# Refining a minibinder against the Mei2 RRM domain

The target was the RRM domain of meiosis protein Mei2 from *Schizosaccharomyces pombe*, and the binder was a 70-residue minibinder.

Target sequence: RYLFVTNLPRIVPYATLLELFSKLGDVKGIDTSSLSTDGICIVAFFDIRQAIQAAKSLRSQRFFNDRLLYFQFCQR

Starting binder: SNQDQEDIAQIHRMFSEVRAHGLDAQDAMAYVREEAAKINGDGVVTFDQSKVLMKEALRVGIERKAAAAQ

Predicted complex (target, then binder):
Amino acid sequence: RYLFVTNLPRIVPYATLLELFSKLGDVKGIDTSSLSTDGICIVAFFDIRQAIQAAKSLRSQRFFNDRLLYFQFCQR
Amino acid sequence: SNQDQEDIAQIHRMFSEVRAHGLDAQDAMAYVREEAAKINGDGVVTFDQSKVLMKEALRVGIERKAAAAQ
């Protein structure tokens, strides 16, 4: 149900994160409490299975001015 | 929901503990990703498994930091 996203810029607008992760699936919420300190956010999906498949295509793409993001999926 | 709030709070406590030991949360998450792939080929684990892996990442990180200080 959760996606841990790492290697994020420490300053990213919430709307930008929402737009990015909404492409992966139906986003329930995004927790940014660890963003400025660690470059990590936690994305909650209603159904993560679609997000897992979409994220496989995003794994090698560059974001935020030449960054590779890393994804860890957590199912129930 | 209350379960989501509790889950997220647990994760933040684990990240805070990593930082409290002077460790990098990015390195801890790299460990979690690497070990999750050993459990399942697609790297998808349960939330309970992710908590176990985060605790292991913390233990390994503390051990490696202590060894480097020798």

The site lay mostly on the target's β-strands and their adjoining loops. The binder's first helix ran from target R1 and Y2, across the hydrophobic F4, I40 and I42, to D38. Its second helix met target T6, Y70 and Q72, and a short binder strand paired with the backbone of target Q75.

All structures and binding outcomes here were computed, not measured. Each step applied one or more swaps to the working design, the best binder up to that point.

## Step 1: R19H

I'd call R19H neutral for predicted binding. In the first helix, R19 had rested against target T37 and D38, forming a salt bridge with the latter. Histidine lost T37 but hydrogen-bonded to D38, which may have compensated for the missing charge pair. R19 stayed.

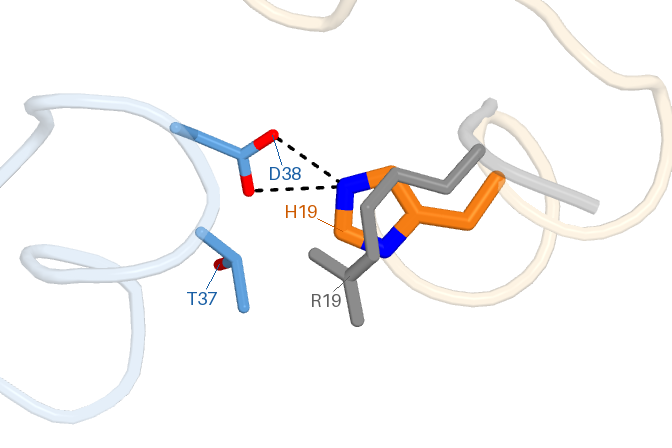
R19H beside target T37 and D38, with the old side chain in gray, the new one in orange and target residues in blue. These views use one predicted model apiece and draw its polar contacts as dashes; the text follows the consensus of the predictions, so the two can differ.

## Step 2: I11L

The predicted binding change for I11L was essentially nil. Both side chains lay against target F4 and I42, suggesting that this hydrophobic patch accepted either shape. Elsewhere, binder Q3 reached target R76, while binder V44 lost touch with target Q75. The swap was not kept.

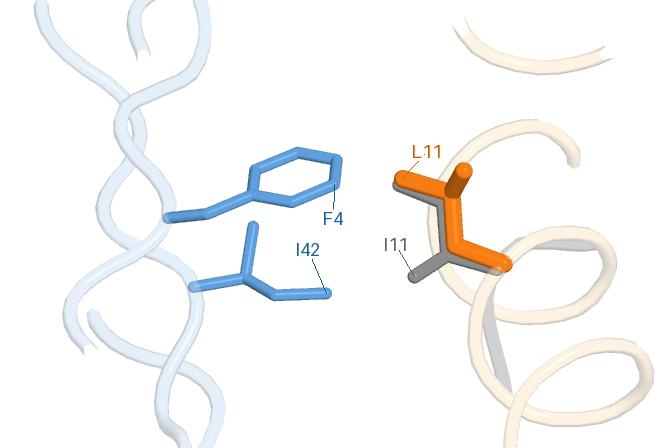
I11L with target F4 and I42.

## Step 3: R33L+T46Q

Incorporating R33L+T46Q was predicted to reduce affinity. R33, in the second helix, had hydrogen-bonded to target T6 and leaned on Y70 and Q72, while T46 on the binder's strand only skimmed the target. Leucine's side chain cannot hydrogen-bond, but the variant could not be placed reliably, so the cause remained uncertain. Both swaps were dropped.

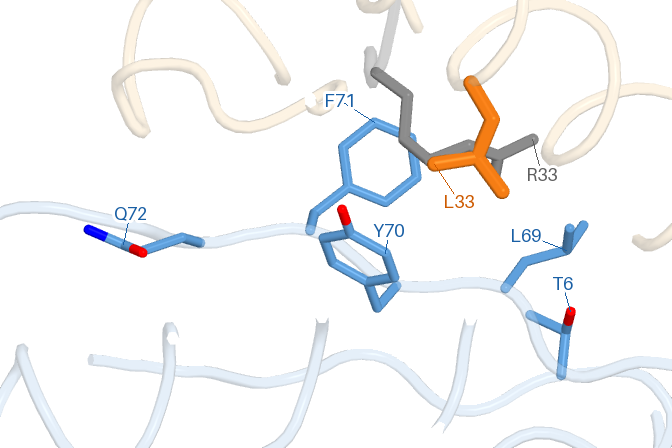
R33L near target T6, Y70 and Q72.

## Step 4: V32A+F47I

I'd call V32A+F47I a draw for modelled binding. Alanine in the second helix gave up most of valine's contact with target Q72. In the third helix, I47 still met target C74, traded Y2 for F4 and lost the backbone bond to Q75. Binder I8 also took over from D7 against target Y2. Gains and losses apparently balanced, and the working design stood.

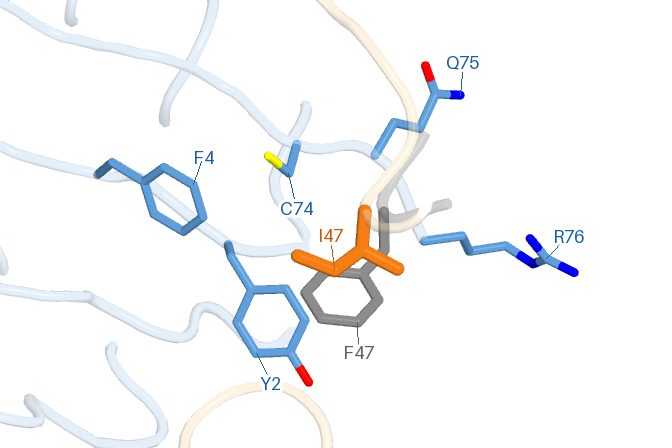
F47I among target Y2, F4, C74 and Q75.

## Step 5: A36S+G43N

For A36S+G43N, the computed change in binding was an increase. In the second helix, A36 had hardly reached target Q72, whereas serine hydrogen-bonded to it. In the binder's loop, N43 retained glycine's backbone bond to target Q72 and added bonds to the backbone of F71 and F73. Either polar addition could have helped, and both entered the working design.

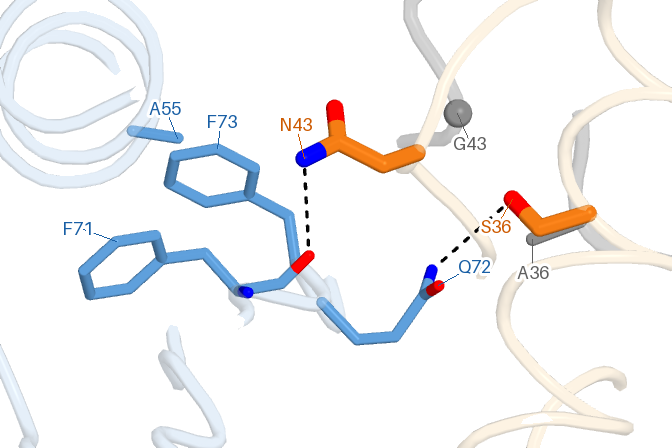
A36S+G43N with target F71, Q72 and F73.

## Step 6: I11T+S36E

Incorporating I11T+S36E was expected to cut affinity sharply. No dependable bound arrangement emerged. Threonine put a smaller, polar group where I11 had covered target F4 and I42, and glutamate brought length and charge where S36 had bonded to target Q72. Either could have disrupted the fit, and neither was retained.

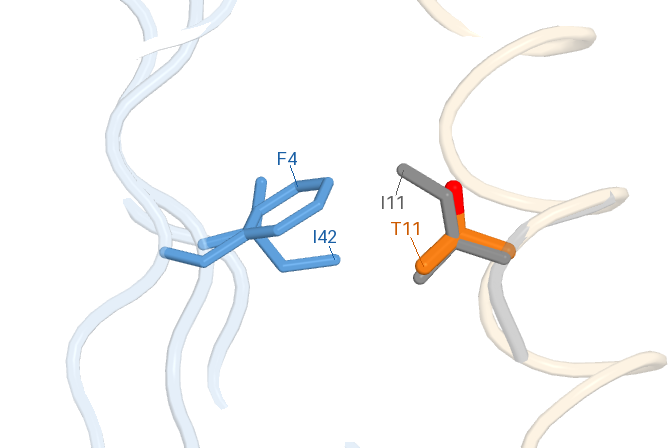
I11T beside target F4 and I42.

## Step 7: N43M+F47D

I'd call N43M+F47D a heavy loser for predicted binding, with the binder's placement left uncertain. Methionine lacked the amide that had bonded to target F71. Aspartate replaced a ring lying against target C74 and R76 with a charge, which is usually costly to bury. Their effects could not be separated, and the pair was discarded.

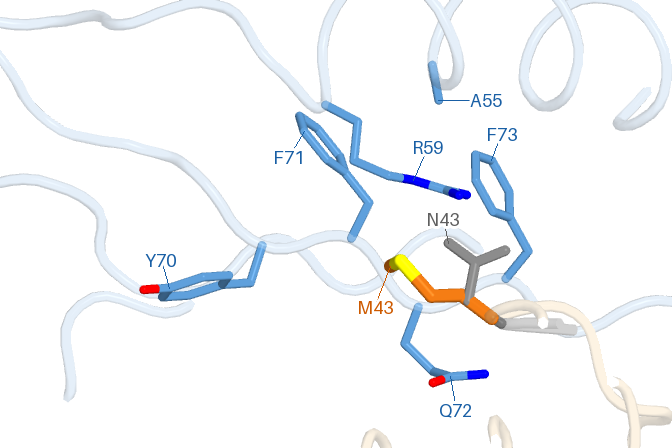
N43M near target F71, Q72 and F73.

## Step 8: H12N

The modelled effect of H12N was stronger binding. In the first helix, asparagine preserved histidine's hydrogen bonds to target D31 and S34 without pressing against D31 and S33. Binder R19 also gained a hydrogen bond to target T37. The compact amide may have fitted this polar spot more comfortably, and N12 joined the working design.

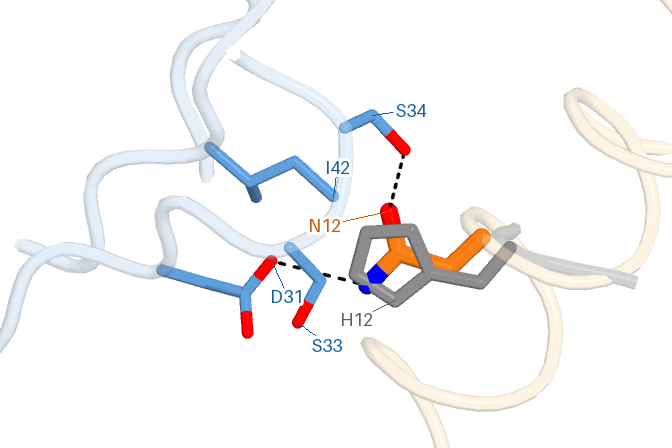
H12N with target D31, S33 and S34.

## Step 9: I8L+N12H

Introducing I8L+N12H lowered predicted affinity. In the first helix, L8 stayed against target D31 and I42 but lost Y2. H12 merely grazed target S33, without asparagine's bonds to D31 and S34, and binder R19 lost some of its hold on target T37 and D38. The helix seemed less well seated, so I8 and N12 remained.

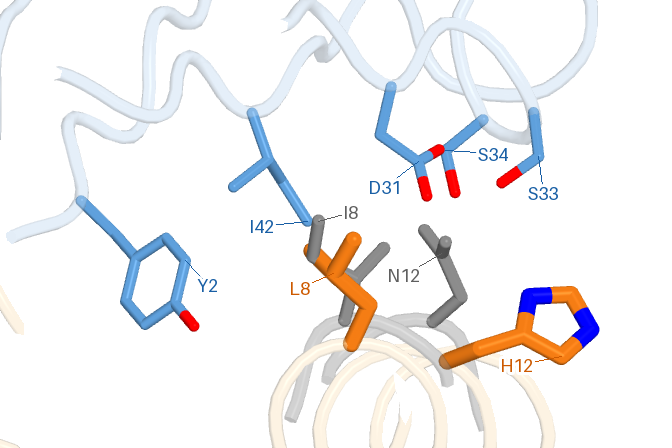
I8L+N12H among target Y2, D31, S33, S34 and I42.

## Step 10: N43G+S50T

I'd call N43G+S50T a winner for predicted binding. Restoring the loop glycine surrendered the bonds to target F71 and F73 but kept the one to Q72. In the third helix, threonine settled against target F4, which serine had only brushed. Its extra methyl group plausibly improved hydrophobic coverage, though neither swap was tested alone. Both were carried forward.

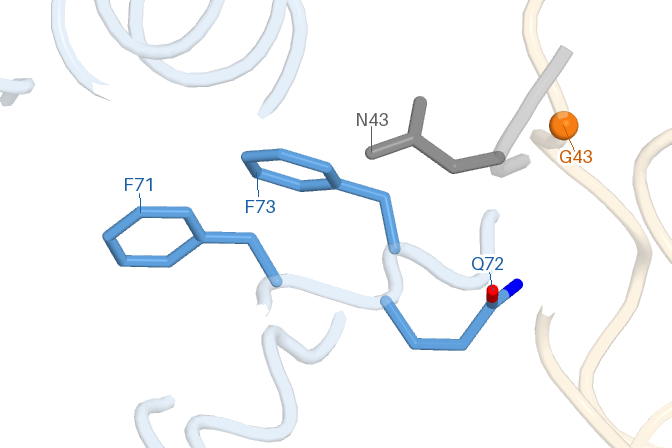
N43G beside target F71, Q72 and F73.

## Step 11: R33Q+T46Y

For R33Q+T46Y, the computed change in binding was a large decrease. R33 had lain along target Y70, whereas the shorter, uncharged glutamine made only glancing contact there. Y46 gained contact with target Q75. Losing arginine's reach or adding a bulky ring to the strand might have been responsible, and the pair was rejected.

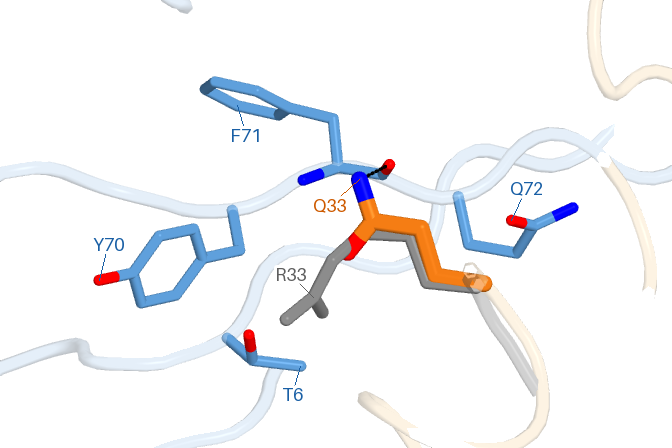
R33Q with target T6, Y70, F71 and Q72.

## Step 12: N12H

Incorporating N12H was predicted to weaken affinity. Histidine hydrogen-bonded to target D31 and S34, as asparagine had, and added close contact with both and with S33. The contacts alone did not explain the loss, but it agreed with the preference seen in step 8. N12 stayed.

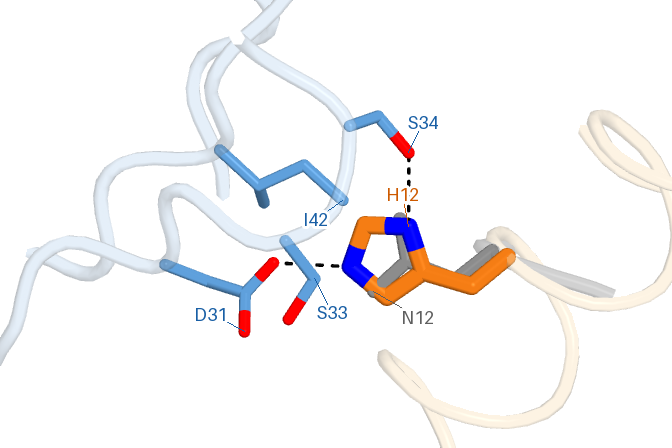
N12H near target D31, S33 and S34.

## Step 13: V45I

I'd call V45I neutral for computed binding. Both residues held the binder's strand to target Q75 through a backbone hydrogen bond, so a slightly larger β-branched side chain probably had little to add. The working design kept V45.

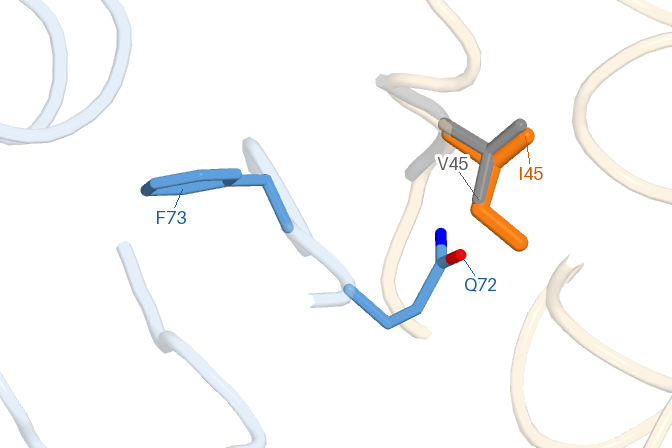
V45I with target Q72 and F73.

## Step 14: I11D+F15H

The predicted result of I11D+F15H was a steep fall in binding, and no trustworthy complex was obtained. In the first helix, I11 had covered target F4 and I42, and F15 had covered target I40. A charge and a polar ring likely suited this hydrophobic surface poorly. Both swaps were dropped.

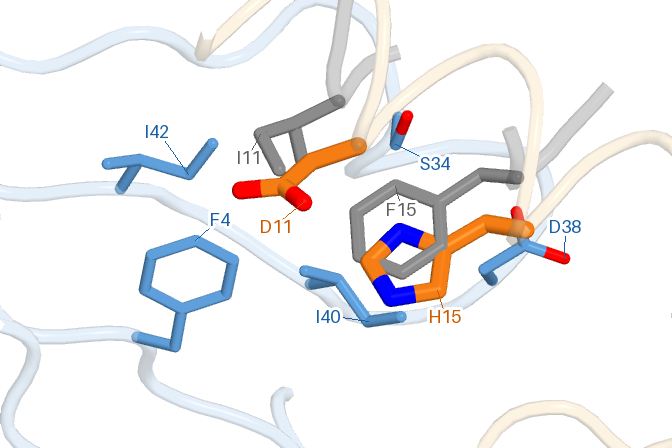
I11D+F15H among target F4, I40 and I42.

## Step 15: Q5R+S36A

Incorporating Q5R+S36A left expected affinity about the same. Position 5, in the first helix, made no lasting target contact with either side chain. Alanine removed the hydrogen bond to target Q72, suggesting that this bond was dispensable here. The working design was unchanged.

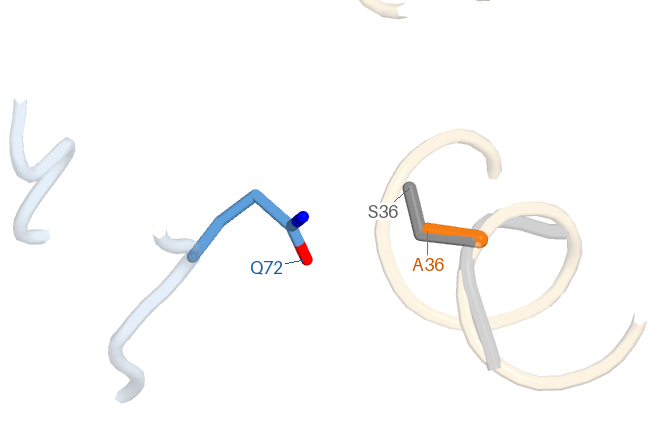
S36A beside target Q72.

## Step 16: S36A+E63K

I'd call S36A+E63K a tie for predicted binding. The serine bond to target Q72 vanished again, while position 63 in the third helix had no persistent target contact with either charge. The salt bridge to target R1 passed from binder D4 to D7. Neither swap was adopted.

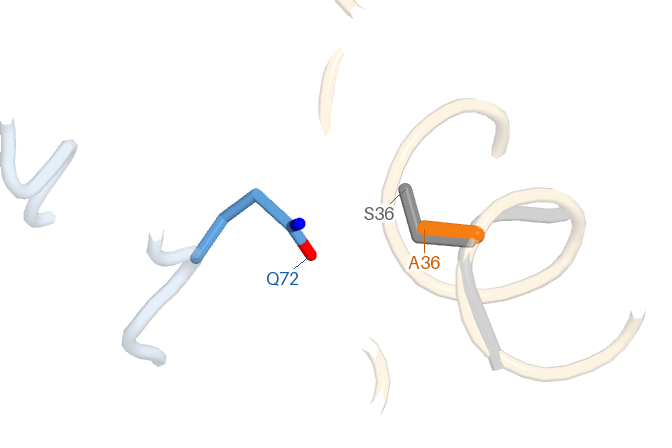
S36A with target Q72.

## The final design

The best design came from step 10 and differed from the start by H12N+A36S+S50T. Its predicted binding was far better than the starting binder's, and its interface was modelled with confidence.

Final binder: SNQDQEDIAQINRMFSEVRAHGLDAQDAMAYVREESAKINGDGVVTFDQTKVLMKEALRVGIERKAAAAQ

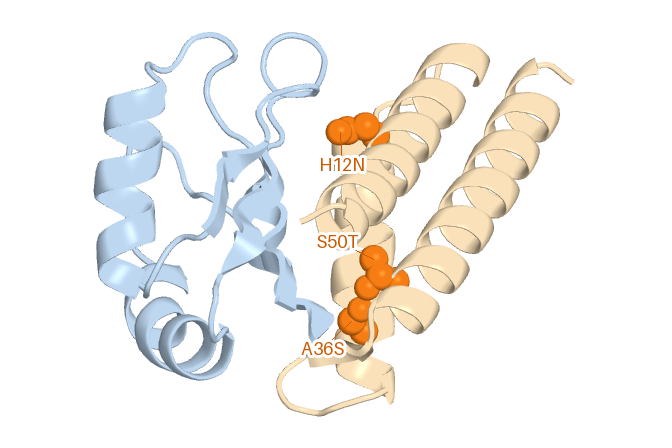
The whole final complex, with the target in pale blue, the binder in pale orange and side chains that differ from the start as orange spheres.

## What this target wants from a binder

The predictions favored a hydrophobic center, with binder I8, I11, F15, M29 and T50 covering target F4, I40 and I42, and binder F47 meeting target Y2 and C74. Leucine was tolerated at binder position 11, as was isoleucine at 47 alongside V32A. T50 was favored together with G43.

Around that center, the models favored matched polar groups. Binder D4 paired with target R1 and K28, binder R19 paired with target D38, and binder Q26 bonded to the backbone of target loops. The clearest single preference was asparagine over histidine at binder position 12, facing target D31 and S34. The binder's loop and strand supplied backbone bonds to target Q72 and Q75, with valine or isoleucine serving at 45, while the hydrogen bond from binder S36 appeared optional.

The predictions argued against polar or charged replacements at binder positions 11, 15 and 47, and against replacing R33 while enlarging T46, although all those warnings came from paired swaps.